The target is a macro domain-containing protein.

Target sequence: MVTYVKGDATNPQGDGPKIIAHVCNDEGGWGAGFVLAVDKLSPRPKNFYKNEYAFYMNAGYAFMPLGVIDVVPVGGDVYVCNMVAQHRTIRSVEKPICYKSLEICLTKLAEYAVAENATVHMPRIGCGLAGGNWDVVESIINRTLTLRDVDVTVYDLP

Starting minibinder sequence: GLEKEYNSIKKQVLKVLEKAKKSSGKELEDYTDEIDKLFLQAKKVAEKMKKKLKSKKKTDEVIEDHRSFTQKANRQLR

Structure prediction before any mutation:
Amino acid sequence: MVTYVKGDATNPQGDGPKIIAHVCNDEGGWGAGFVLAVDKLSPRPKNFYKNEYAFYMNAGYAFMPLGVIDVVPVGGDVYVCNMVAQHRTIRSVEKPICYKSLEICLTKLAEYAVAENATVHMPRIGCGLAGGNWDVVESIINRTLTLRDVDVTVYDLP
Amino acid sequence: GLEKEYNSIKKQVLKVLEKAKKSSGKELEDYTDEIDKLFLQAKKVAEKMKKKLKSKKKTDEVIEDHRSFTQKANRQLR
């Protein structure tokens, strides 16, 4: 079941392992939106994202593959999941969110969360700068996470 | 060679990881920093291995193996 609360997703609520999920682009950008709040929590998620980006570029890729995730521990039973599900940025395309890739990412995250008995915490991912429709994103969340009994909390800033 | 060097770094990660699993607070942060440095060293060796390969398929296998290793190690950190 998806729960909606007022709050900051980088201060996730509840007991046990907590995974903060957010969408990354495929072109190495990390400087606007929710990632700024992630940076205040820990530098590790950005460092891993940048290292992964460089690793793919050194292998001759034009972009990071859509659909890859990394789950990065940040201390205190809190983890950040970088989900590559956005093709480029709003500056280059009208609607950078890729729903097919988001579903792939959330399916992988669901498997991880079930295995670790973790809850998933997120802002309104794929919306805002990524140009997505929340009704569509919520349906993907339900097909991937909540269908597998993973508790999901969505955080709206006050 | 490069494969031997890569495997040596993986063993070092696993050794530090065992210590990190028994630690907390600042000690855990220090071990985590050490692991991150080793991840970067391993990545650089993997990049050299990729340059010697002829096919995209084999290059992608090196990438996937390295990613899998780092993800498994991170999964054991708190």
């Amino acid at each position: 079941m998806v729960t909606y609360v007022k709050g900051d997703a980088t201060n996730p609520q509840g007991d046990g392992p907590k995974i903060i999920a957010h969408v990354c682009n495929d072109e190495g950008g990390w400087g606007a939106g929710f990632v700024l709040a992630v940076d205040k929590l820990s530098p590790r998620p950005k460092n891993f994202y940048k290292n992964e980006y460089a690793f793919y570029m050194n292998a001759g890729y034009a972009f990071m593959p859509l659909g890859v995730i990394d789950v990065v521990p940040v201390g205190g039973d809190v983890y950040v999941c970088n989900m590559v599900a956005q093709h480029r940025t709003i500056r280059s395309v009208e609607k950078p969110i890729c729903y097919k890739s988001l579903e792939i990412c959330l399916t992988k995250l669901a498997e991880y969360a079930v295995a670790e008995n973790a809850t998933v915490h997120m802002p309104r991912i794929g919306c805002g700068l990524a140009g997505g429709n929340w009704d569509v994103v919520e349906s993907i969340i339900n097909r991937t996470l909540t269908l597998r009994d993973v508790d999901v909390t969505v955080y709206d800033l006050p | 060679g490069l494969e031997k060097e890569y495997n040596s770094i993986k063993k070092q990660v696993l050794k530090v990881l065992e210590k990190a699993k028994k630690s907390s607070g600042k000690e855990l942060e220090d071990y985590t920093d050490e692991i991150d440095k080793l991840f970067l060293q391993a990545k650089k060796v993997a990049e050299k291995m990729k340059k010697k390969l002829k096919s995209k398929k084999k290059t992608d296998e090196v990438i996937e193996d390295h990613r899998s290793f780092t993800q498994k190690a991170n999964r054991q950190l708190r």

Every structure and outcome here is computed, with nothing measured in the lab.

So here's the deal with the first mutant, D36E: it is predicted to bind worse than the starting design. Asp36, on the binder's second helix, forms a salt bridge with the target's Arg44, and the longer glutamate keeps it. But the binder's Glu29 and Asp33 now join in, while its Asn74 loses a hydrogen bond to Arg44. That rearrangement may be the cost.

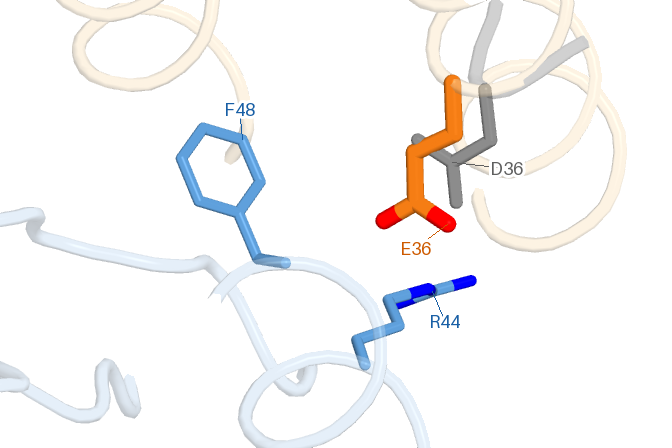
D36E beside target Arg44 and Phe48, with the old side chain gray, the new one orange and target residues blue. Here and below, any dashes link polar atoms that lie close in one sampled model; the discussion ignores those that don't recur across predictions.

The modelled interface after I63V is far less stable. Ile63, on the binder's third helix, rests against the target's Phe55 and Tyr56. With valine, the binder cannot be placed reliably, perhaps because a side chain one carbon shorter covers those rings poorly.

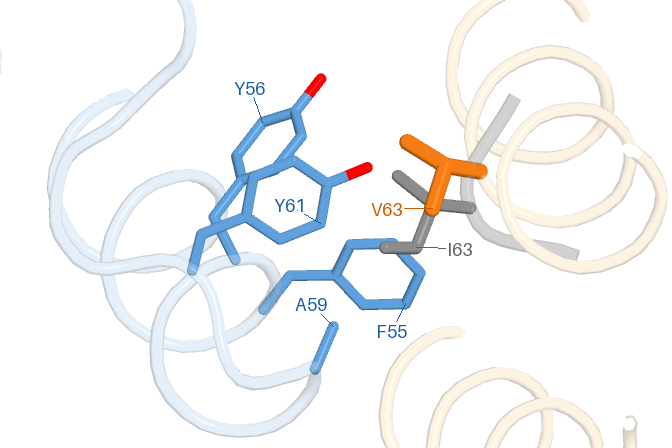
I63V with target Phe55, Tyr56, Ala59 and Tyr61.

N74M in the binder: likely a far poorer binder, by prediction. Asn74, on the third helix, hydrogen-bonds to the target's Arg44 and touches its Phe48 and Pro73. Methionine leaves no dependable complex, and the missing amide could be why.

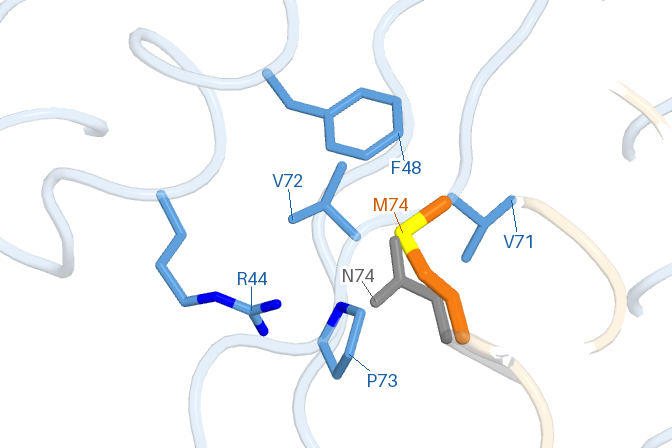
N74M with target Arg44, Phe48 and Pro73.

E47F: a much worse predicted binder. Glu47, on the binder's second helix, lies against the target's Phe55 and Asn58. Aromatic rings often pair well, yet here the docking becomes uncertain, possibly for lack of room.

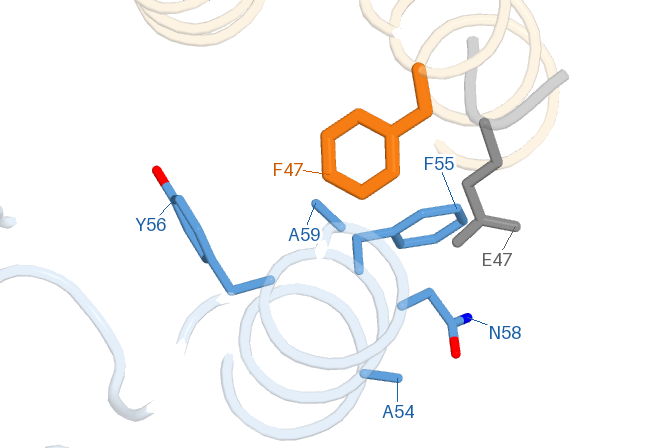
E47F with target Phe55, Asn58 and Ala59.

The R75L variant is expected to bind far more weakly. The binder's Arg75, on the third helix, leans on the target's Tyr112 and forms a salt bridge with its Glu116. Leucine gives no trustworthy arrangement, suggesting that hydrophobicity cannot replace reach and charge here.

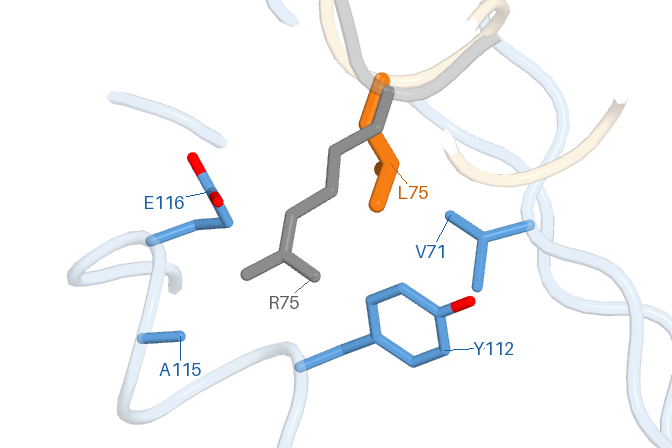
R75L with target Tyr112, Ala115 and Glu116.

Here's the deal with L77K: its predicted binding is far worse. Leu77, in the binder's tail, sits against the target's Pro73, and its backbone hydrogen-bonds to the target's Tyr79. With lysine the placement is unreliable; a charged side chain may suit the nonpolar proline poorly.

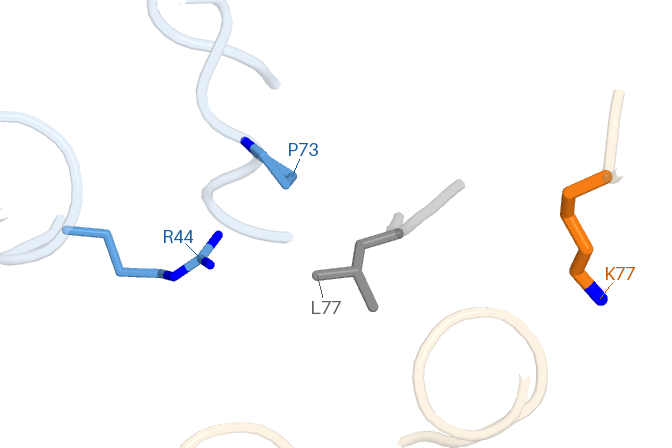
L77K laid onto the earlier design's pose, with target Arg44 and Pro73.

After T32I and N74Q together, the computed interface is far less stable. The binder's Thr32, on the second helix, and its Asn74 both contact the target's Arg44, and the mutant has no clear binding mode. Glutamine may carry its amide too far out, but neither substitution can be blamed alone.

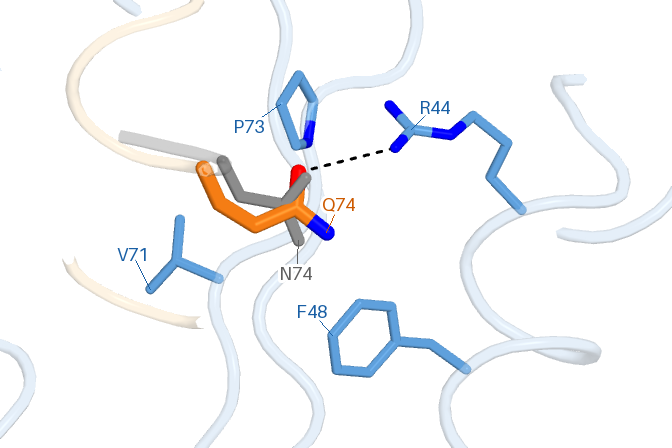
N74Q with target Arg44, Phe48 and Pro73.

Q71V in the binder: predicted to be far poorer than the running best. Gln71, on the third helix, hydrogen-bonds to the backbone of Ile69 in a target strand. Valine's side chain cannot do that, which may explain why no convincing complex emerges.

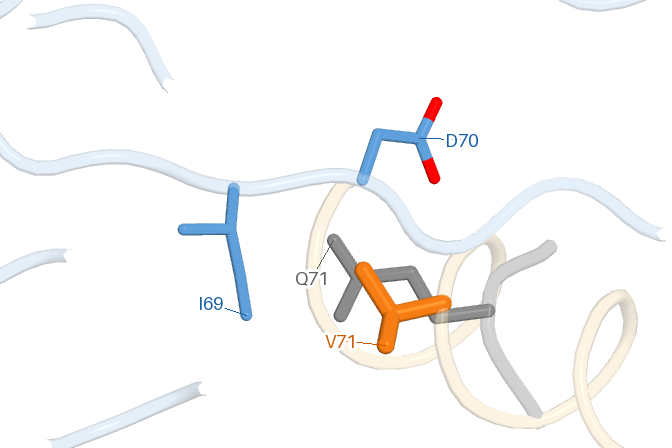
Q71V with target Ile69 and Asp70.

R67V: a far worse binder, as modelled. From the binder's third helix, Arg67 forms a salt bridge with the target's Glu52 and hydrogen-bonds to its Tyr56 and its Ile69 backbone. Valine offers none of that chemistry, a plausible reason the binder's position becomes uncertain. The starting design is still the running best.

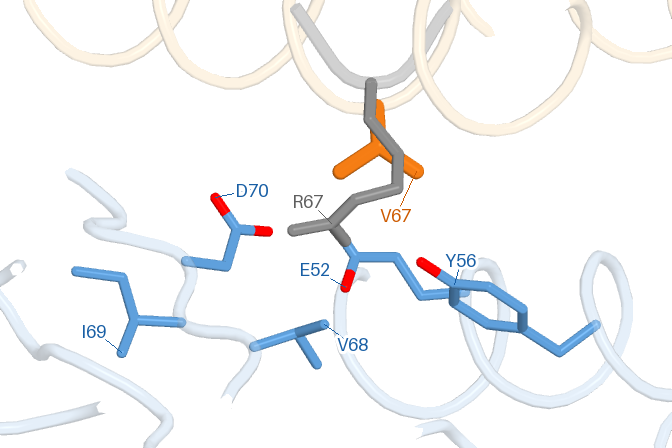
R67V with target Glu52, Tyr56 and Ile69.

The K43Q variant is expected to bind more strongly. Lys43, on the binder's second helix, touches the target's Asn51 and Phe55. Glutamine keeps those contacts and adds a hydrogen bond to the Asn51 backbone, while the binder's Lys50 gains one to the target's Asn58. A neutral amide seems to fit better, and K43Q is carried forward.

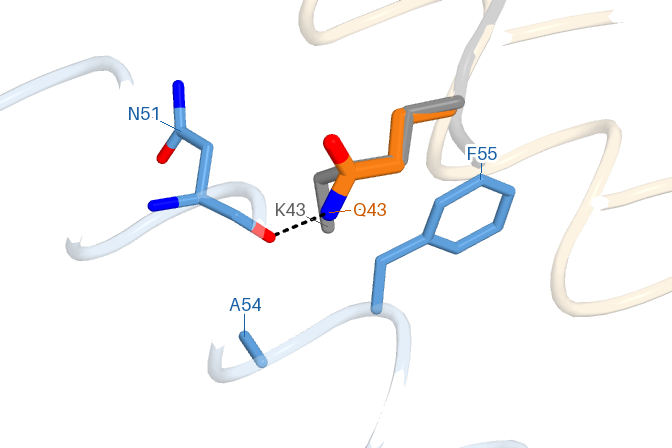
K43Q with target Asn51, Ala54 and Phe55.

So here's the story with R67K: it is predicted to bind far worse than the new running best. Lysine preserves salt bridges to the target's Glu52 and Asp70, but loses arginine's packing against Glu52 and Tyr56 and its bond to the Ile69 backbone. Charge alone appears insufficient, and the flat guanidinium group probably matters.

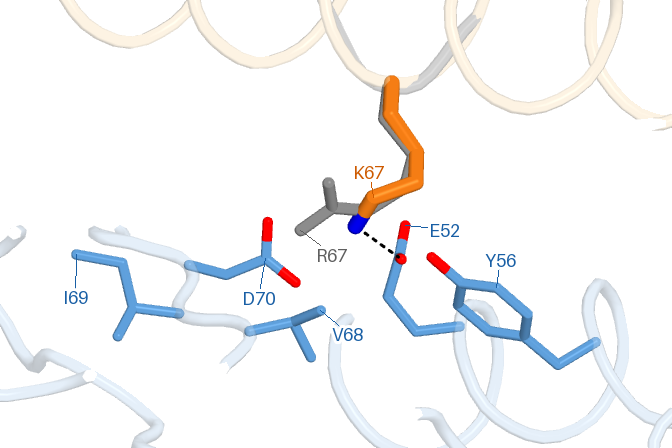
R67K with target Glu52, Tyr56, Ile69 and Asp70.

The predicted interface after E47H and L77W is much less stable. Histidine still meets the target's Asn58 but loses its Phe55, while tryptophan stays on its Pro73. The binder's Lys50 also loses its bond to Asn58, and its Arg67 no longer packs against the target's Glu52. These losses may contribute, though the substitutions cannot be separated.

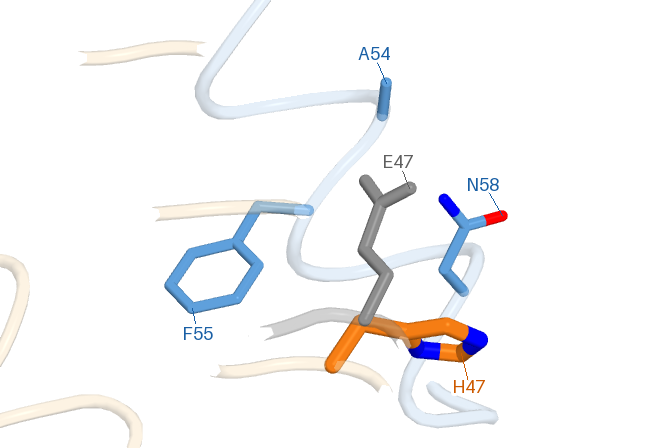
E47H with target Ala54, Phe55 and Asn58.

R78K in the binder: likely on par with the running best in predicted binding. The terminal arginine forms a salt bridge with the target's Asp77, whereas lysine only grazes that area. The bridge seems dispensable, and the running best keeps Arg78.

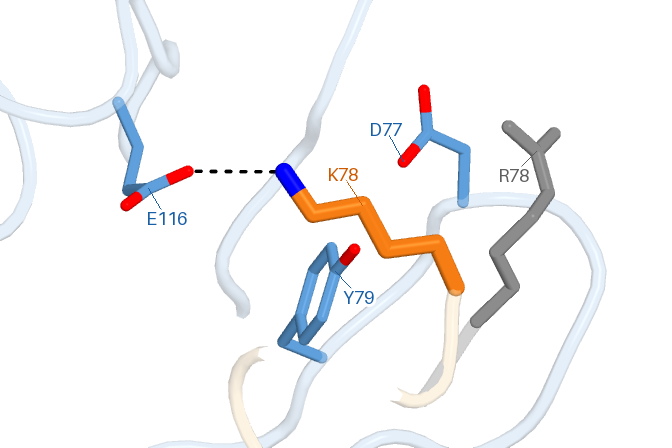
R78K with target Asp77, Tyr79 and Glu116.

E47L with N74I: a worse predicted binder. Leucine retains the target's Phe55 and Asn58 and adds its Ala59. Isoleucine retains the target's Phe48 and Pro73 but gives up the hydrogen bond to its Arg44. The binder's Gln43 and Lys50 also lose their bonds to the target backbone, so the pair may sacrifice more than the added packing repays.

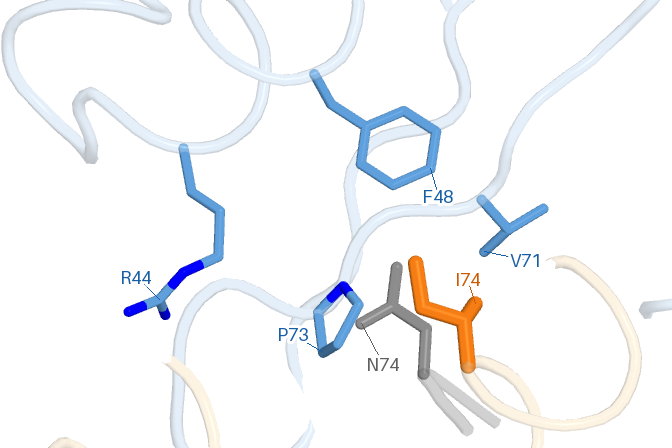
N74I with target Arg44, Phe48 and Pro73.

The L77V variant is expected to show far weaker binding. Leucine rests on the target's Pro73, but valine hardly reaches it, and the bond from binder Lys50 to target Asn58 disappears. Being nonpolar is apparently not enough without the length.

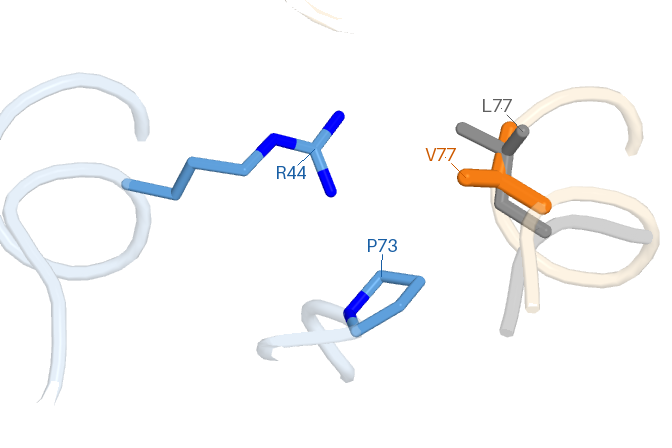
L77V with target Arg44 and Pro73.

Here's the deal with K51V: it binds worse in the prediction. Lys51, on the binder's second helix, only brushes the target's Asn58, and valine makes no lasting contact. Neighboring Lys50 loses its bond to Asn58, but the contacts explain little; valine's low helix preference might contribute.

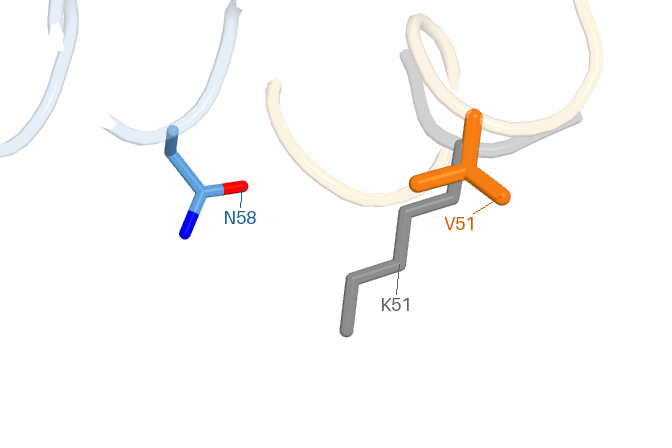
K51V with target Asn58.

With Q43H and I63Y, the modelled interface is far less stable. Both original binder residues touch the target's Phe55, and the mutant cannot be docked with confidence. The bulkier rings may crowd that patch, though either could be responsible. K43Q remains the running best.

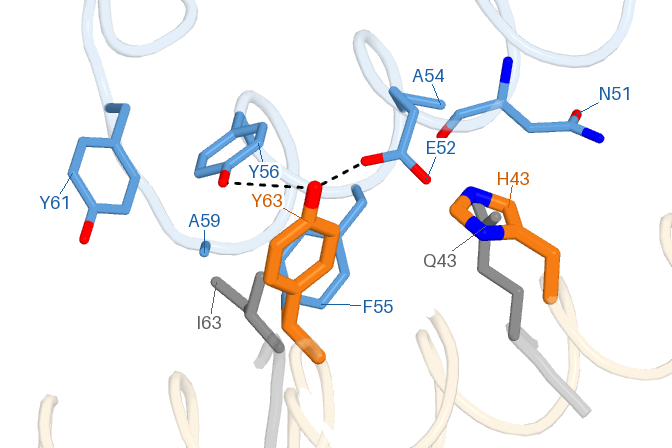
Q43H and I63Y with target Asn51, Phe55 and Tyr56.

T59I in the binder: likely a better binder, by prediction. At this third-helix position, threonine and isoleucine alike just skim the target's Ala59. The binder's Glu47 replaces its Lys50 in bonding to the target's Asn58, and polar links to the target's Asp70 vanish. The contacts do not clearly explain the gain, but T59I joins K43Q in the running best.

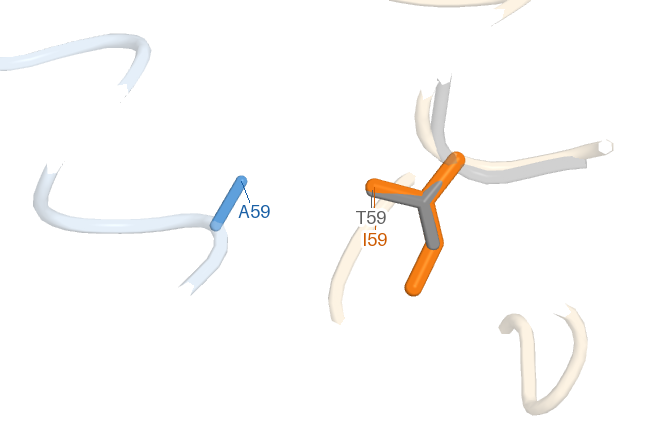
T59I with target Ala59.

T32I with K50V: a better predicted binder, and both are kept. Isoleucine lies against the target's Arg44, as threonine does. Valine, on the second helix, keeps lysine's contact with the target's Ala59 but drops its packing and backbone hydrogen bond with Phe55. The binder's Glu47 now bonds to the target's Asn58 through its own backbone. Nonpolar side chains may suit these spots, but neither substitution is tested alone.

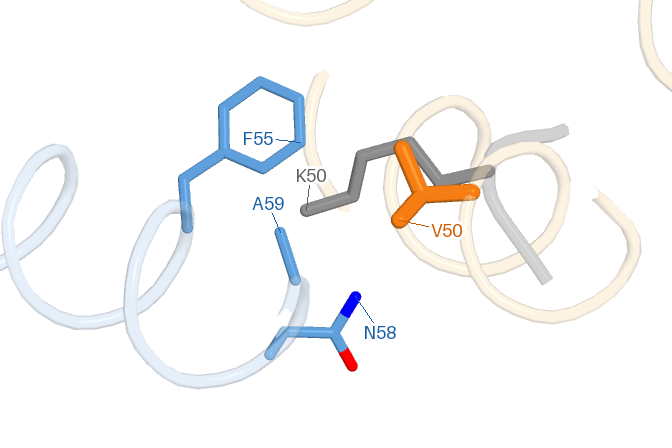
K50V with target Phe55, Asn58 and Ala59.

The overall best design carries T32I, K43Q, K50V and T59I. It is predicted to bind far better than the start, with a confidently modelled interface.

Final sequence: GLEKEYNSIKKQVLKVLEKAKKSSGKELEDYIDEIDKLFLQAQKVAEKMVKKLKSKKKIDEVIEDHRSFTQKANRQLR

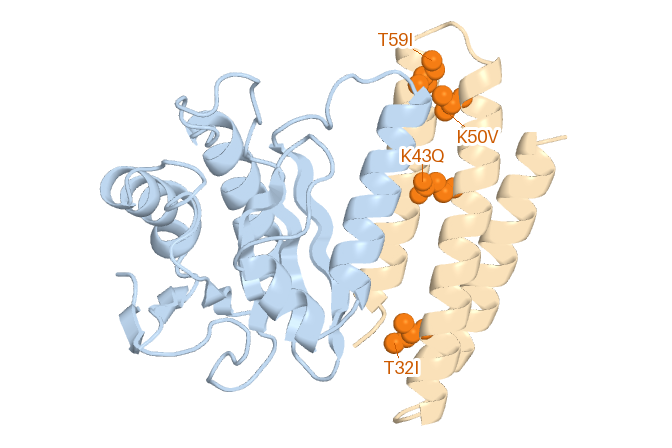
The final complex, with the target pale blue, the binder pale orange and side chains changed from the start as orange spheres.

So what does this target want? The predictions favor a pair of helices covering its aromatic residues, with binder Phe39 on target Phe48, binder Ala46 and His66 on target Phe55, and binder Ile63 spanning target Phe55 and Tyr56. In the binder's tail, they favor a leucine at 77 to reach the target's Pro73.

Around that packing, they favor well-placed polar groups. Binder Gln43 and Gln71 offer amides to the target backbone, and binder Asp36 and Asn74 hold target Arg44. Arginine at binder position 67 engages target Glu52, Tyr56 and Ile69, while arginine at 75 meets target Tyr112 and Glu116. Glutamate remains the preferred choice at binder position 47. Isoleucine is favored at 59, as is the combination of isoleucine at 32 and valine at 50.

What the predictions disfavor in the binder is shortening Ile63 or Leu77, putting lysine at 67 or 77, lengthening Asp36, placing a ring at 47 or valine at 51, and trading the polar side chains at 67, 71, 74 or 75 for hydrophobic ones.